# Designing a nanobody against a Sphingobacterium acyltransferase

The target is a putative GNAT family N-acyltransferase from Sphingobacterium.

Target sequence, possibly a single domain: MTFDLQIEQVVASCTWHIRQRVLYPHGSLKDVLPDGDFDATHFGAYHRNQLVGVISLFAEGTEYQFRKFAVLPDYQRCGIGSELMRETIQFVKQWHGRLLWCNARIDAVPFYGRFGLAAVGTPYDKDGITYIRLEKQLI

Starting nanobody, numbered sequentially rather than by an antibody scheme: EVQLVESGGGLVQTGDSLRLSCAASGSTFGIDAMAWFRQAPGKQRELVARVLSGGFTRYADFAKVRFTISRDTAKQTVYLQMSSLRPEDTAVYYCAVFQGAYDYWGQGTQVTVSS

All structures and binding effects described here come from a prediction model, not from laboratory experiments.

## Contacts from CDR2 and CDR3

What happens when the nanobody's serine 53 is mutated to threonine? The serine, in CDR2, hydrogen-bonds to the backbone of target Gly79. Computed binding stays about level, and the starting design remains the parent sequence. Threonine loses that bond and only grazes target Cys78, which suggests the bond is dispensable.

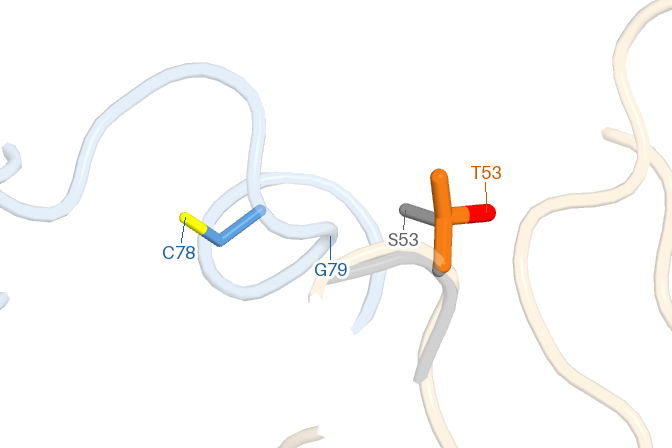
Serine 53 to threonine near target Cys78 and Gly79, with the old side chain gray, the new one orange and target residues blue. Only one of the repeated predictions is pictured each time, with dashes for its possible hydrogen bonds; only those that persist from model to model count as bonds in the text.

How does mutating arginine 58 to tyrosine affect CDR2? The arginine lies against target Leu5, Ile7 and Glu83 and forms salt bridges with Glu83 and Glu87. The result is a predicted loss. Tyrosine reaches target Leu5 and Gln6, while the nanobody's Ser53 loses its hydrogen bond and its Phe56 parts from Leu5. A neutral ring cannot pair with the glutamates' charges, which probably accounts for much of the cost.

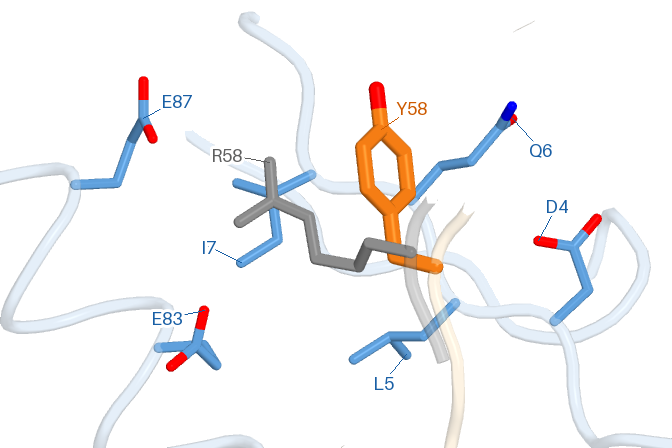
Arginine 58 to tyrosine, with target Leu5, Gln6, Ile7, Glu83 and Glu87.

What does glycine 100 to leucine do in CDR3? The glycine's backbone hydrogen-bonds to target Arg86. This candidate is far less likely to bind, by the model, which finds no reliable placement for it. The loop may need glycine's small size or backbone freedom here.

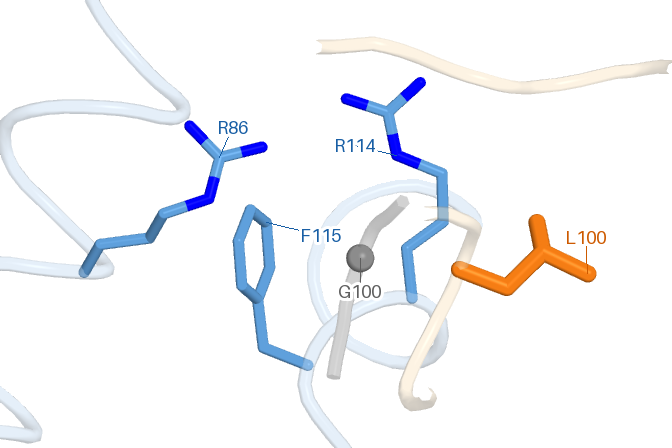
Glycine 100 to leucine beside target Arg86, Arg114 and Phe115.

What follows from leucine 52 to phenylalanine? This CDR2 leucine nestles against target Gly79, Ile80 and Glu83, at the start of a helix. Computed binding drops steeply, and the complex becomes uncertain. Both side chains are hydrophobic, so the rigid, larger ring is probably the wrong shape for the space.

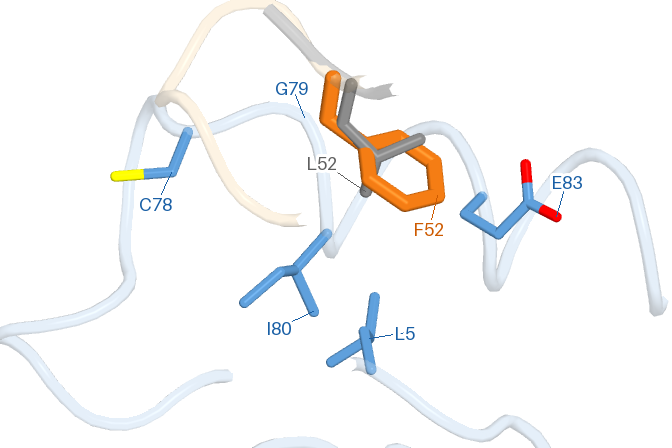
Leucine 52 to phenylalanine, facing target Gly79, Ile80 and Glu83.

How does a candidate fare with both phenylalanine 56 to serine and threonine 57 to tyrosine? The phenylalanine sits in a largely hydrophobic pocket of target Phe3, Leu5, His47, Tyr75, Cys78 and Ile80. The threonine makes backbone-to-backbone hydrogen bonds with target Phe3 and Leu5. The pair brings a large predicted loss, with no dependable binding geometry. Serine would leave the pocket mostly empty, although the two mutations cannot be judged separately.

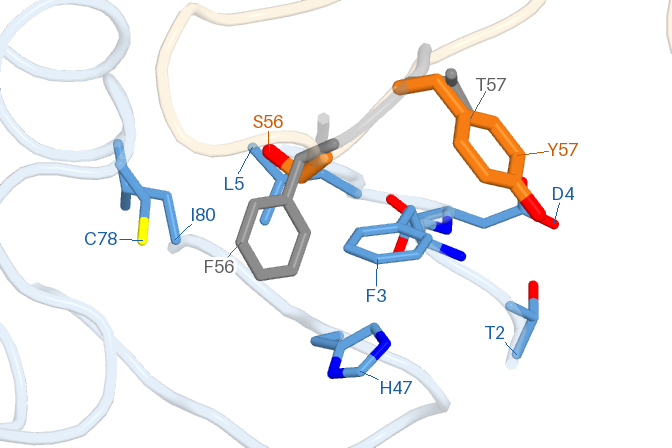
Phenylalanine 56 to serine and threonine 57 to tyrosine, laid onto the parent's pose near target Phe3, Leu5, His47 and Ile80.

## Along the target's helices

What if glycine 30 goes to leucine and glycine 54 to serine? Both glycines hydrogen-bond through their backbones, the first from CDR1 to target Arg114 and the second from CDR2 to the backbone of target Cys78. The candidate is far inferior by the score, and the model cannot settle on a complex. A side chain at 54 might strain the CDR2 turn, but either mutation could be responsible.

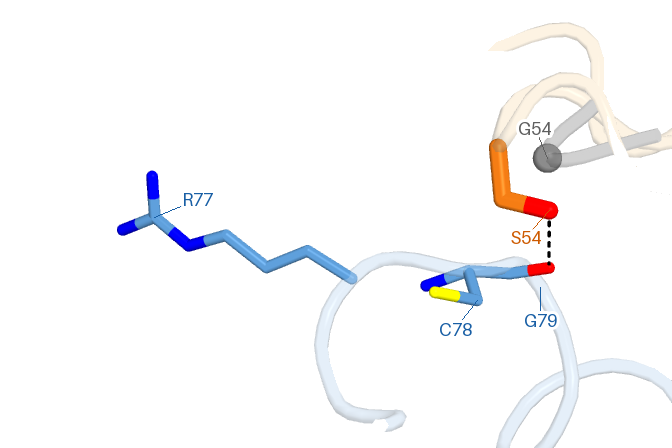
Glycine 54 to serine next to target Arg77, Cys78 and Gly79.

What is the effect of phenylalanine 98 to glutamine? This CDR3 ring rests against target Arg86. The mutation is predicted to impair binding. Glutamine still touches Arg86, so the difference may lie in the kind of contact: an aromatic face offers arginine a cation–π interaction that an amide cannot.

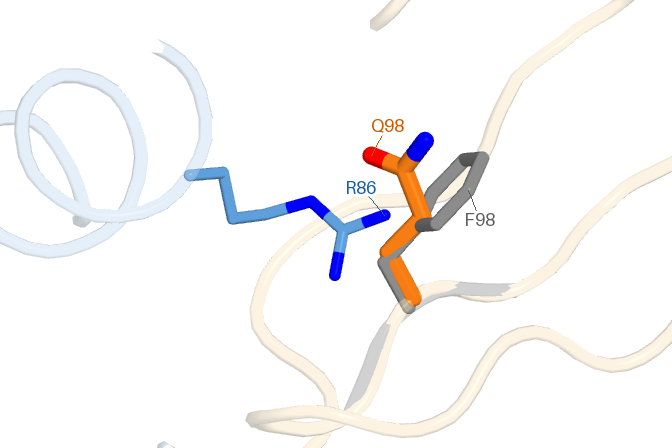
Phenylalanine 98 to glutamine against target Arg86.

And leucine 52 to glutamine? The parent's leucine again starts out against target Gly79, Ile80 and Glu83. Predicted binding falls sharply, and no convincing arrangement emerges. Glutamine is similar in size but polar, so together with the phenylalanine result this suggests that the site selects for both shape and hydrophobicity.

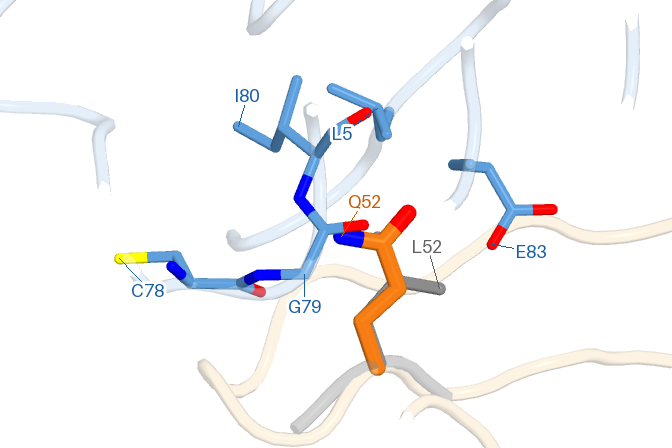
Leucine 52 to glutamine, laid onto the parent's pose by target Gly79, Ile80 and Glu83.

What comes of combining arginine 58 to alanine with phenylalanine 98 to leucine? The arginine bridges to target Glu83 and Glu87, and the phenylalanine leans on target Arg86. By the model, this candidate is much less likely to bind, and its position on the target is unresolved. Losing both the charge and the ring plausibly loosens the hold on this helix, though each mutation's share is unknown.

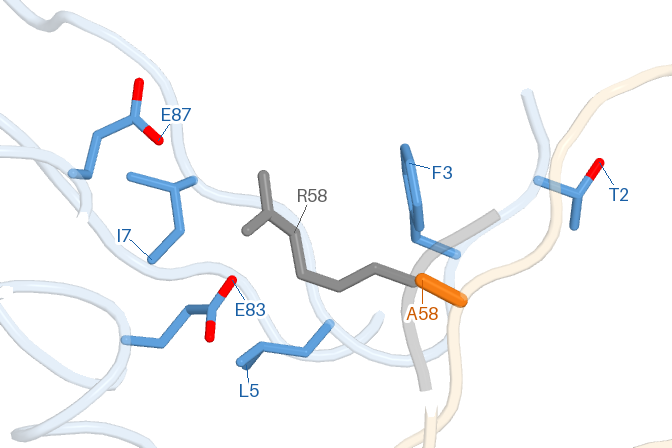
Arginine 58 to alanine, with target Leu5, Ile7, Glu83 and Glu87.

How do glycine 30 to lysine and arginine 50 to lysine perform together? The glycine's backbone bonds to target Arg114. The arginine, in CDR2, forms a salt bridge with target Glu83 but lies near the similarly charged target Arg86. Computed binding goes up, and this candidate becomes the parent sequence. Lys30 keeps the backbone bond, so that position does not require glycine. Lys50 keeps the salt bridge and now also lies snugly against Glu83, though it is still near Arg86. That closer fit may help, but neither mutation is tested alone.

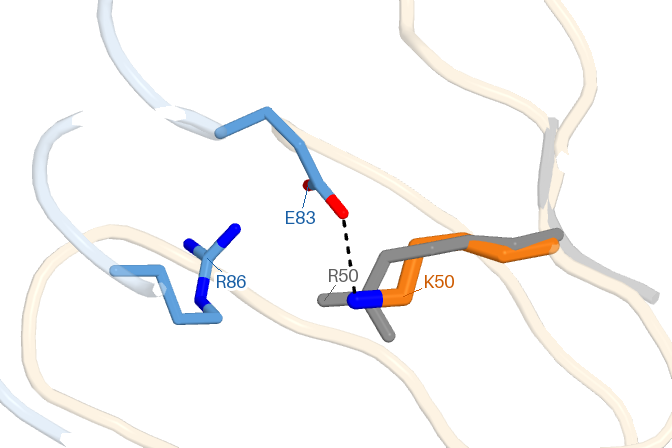
Arginine 50 to lysine beside target Glu83 and Arg86.

## The pocket around nanobody residue 56

What does phenylalanine 56 to tryptophan do to the new parent? The phenylalanine occupies the pocket lined by target Phe3, Leu5, His47, Tyr75, Cys78 and Ile80. The mutation is predicted to impair binding severely. Tryptophan keeps all those neighbors and adds target Asp4, so the contacts alone do not explain the result. The bulkier ring may fit with strain.

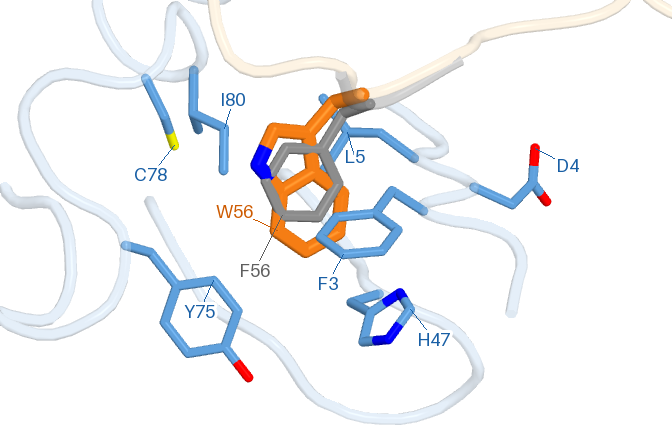
Phenylalanine 56 to tryptophan among target Phe3, Asp4, Leu5, His47, Tyr75, Cys78 and Ile80.

What about lysine 30 to tyrosine along with phenylalanine 56 to histidine? The lysine's backbone bonds to target Arg114, and the phenylalanine fills the same pocket. A large predicted loss follows, with no trustworthy model of the complex. Histidine may be too polar for the pocket, but the tyrosine could also contribute.

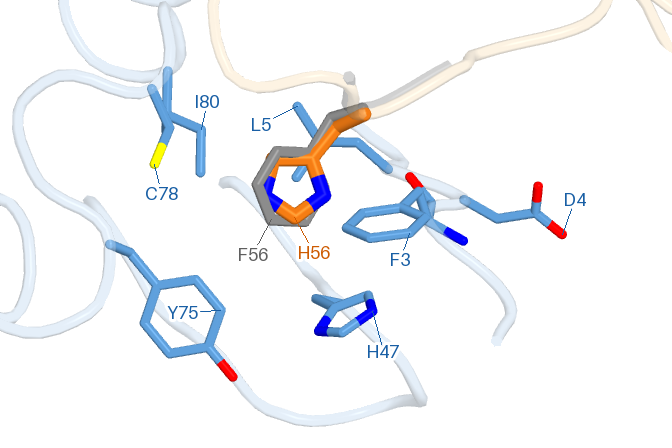
Phenylalanine 56 to histidine, laid onto the parent's pose among target Phe3, Leu5, His47, Tyr75 and Ile80.

## The rim of the interface

How does tyrosine 59 to histidine turn out? This CDR2 tyrosine only brushes target Asp4. The candidate is superior by the score and becomes the parent sequence, carrying both lysines forward. Histidine settles against target Met1, suggesting that the smaller ring sits more comfortably beside the N-terminal end of the target chain.

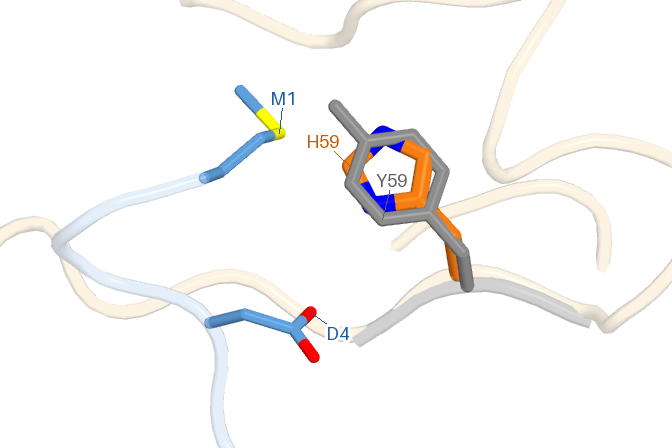
Tyrosine 59 to histidine near target Met1 and Asp4.

What does phenylalanine 29 to serine do in CDR1? The phenylalanine has no lasting contact with the target. Predicted binding is essentially unchanged, and the parent is retained. Serine makes no steady contact either, which probably explains the tolerance.

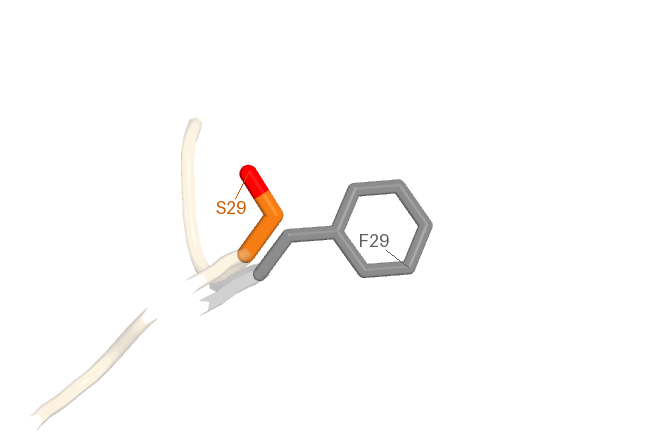
Phenylalanine 29 to serine, with no target residue close enough to draw.

And alanine 33 to serine, also in CDR1? The alanine likewise makes no consistent contact with the target. Computed binding goes far down. Serine does not engage the target, yet the nanobody shifts: its Asp32 loses a salt bridge to target Arg86, and its Lys50 no longer nestles against target Glu83. The alanine probably helps position these residues, and an added hydroxyl may disturb that support.

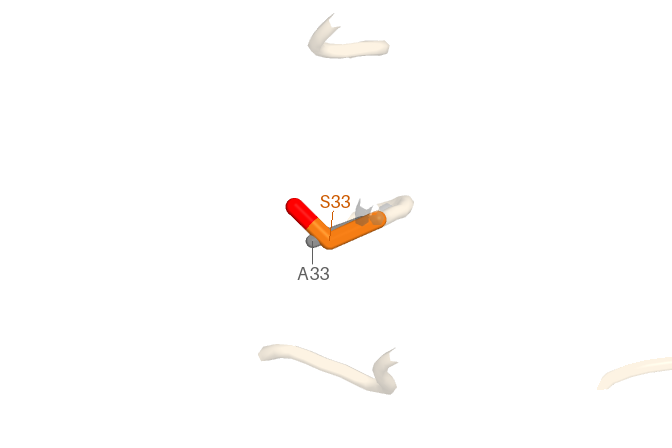
Alanine 33 to serine, with no target residue within drawing range.

What results from tyrosine 102 to aspartate in CDR3? The tyrosine has no stable partner on the target. The score shows neither a clear gain nor a clear loss, so the parent stands. Aspartate also forms no steady contact, and its charge apparently matters little here.

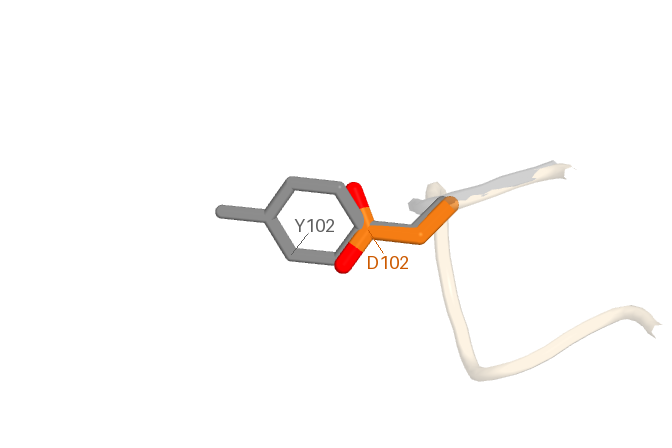
Tyrosine 102 to aspartate, with no target residue near enough to show.

## What this target wants from a binder

The best design combines glycine 30 to lysine, arginine 50 to lysine and tyrosine 59 to histidine. It is far superior to the start by the score, and its interface is predicted with confidence.

Final sequence: EVQLVESGGGLVQTGDSLRLSCAASGSTFKIDAMAWFRQAPGKQRELVAKVLSGGFTRHADFAKVRFTISRDTAKQTVYLQMSSLRPEDTAVYYCAVFQGAYDYWGQGTQVTVSS

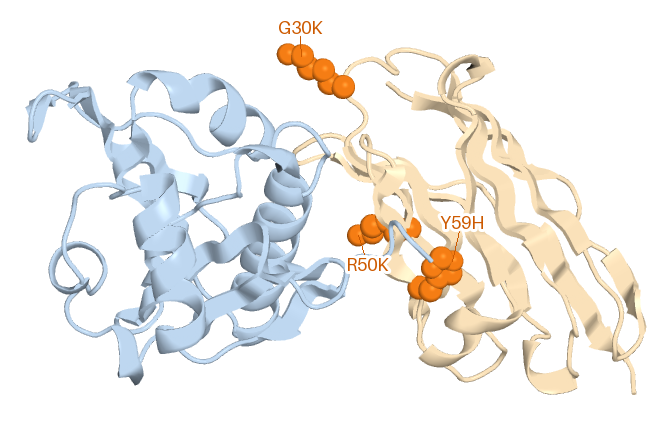
The final complex, with the target pale blue, the nanobody pale orange and the side chains that differ from the start as orange spheres.

The predictions favor a closely fitted hydrophobic center in CDR2: nanobody Phe56 in the pocket around target Phe3, Leu5 and Ile80, and nanobody Leu52 against target Gly79 and Ile80. Alongside, the nanobody's Gly54 and Thr57 pair with the target's backbone, and its His59 meets target Met1.

They also favor matching the charges on the target's helices. Positive side chains at nanobody positions 50 and 58 meet target Glu83, with Arg58 also reaching Glu87. Nanobody Asp32, never mutated here, pairs with target Arg86 and Arg114 and hydrogen-bonds to Ser82. Target Arg86 is also served by an aromatic ring at nanobody position 98 and the backbone of glycine at 100. The backbones of nanobody Lys30 and Ala101 bond to target Arg114.

The changes to avoid, by the model, are larger or polar side chains at nanobody position 52, a larger and probably a more polar one at 56, loss of the charge at 58 or the ring at 98, and bulk at 100. Positions 29, 53 and 102 tolerate the mutations tried, but Ala33 is best kept, since even a residue with no steady target contact can matter greatly to predicted binding.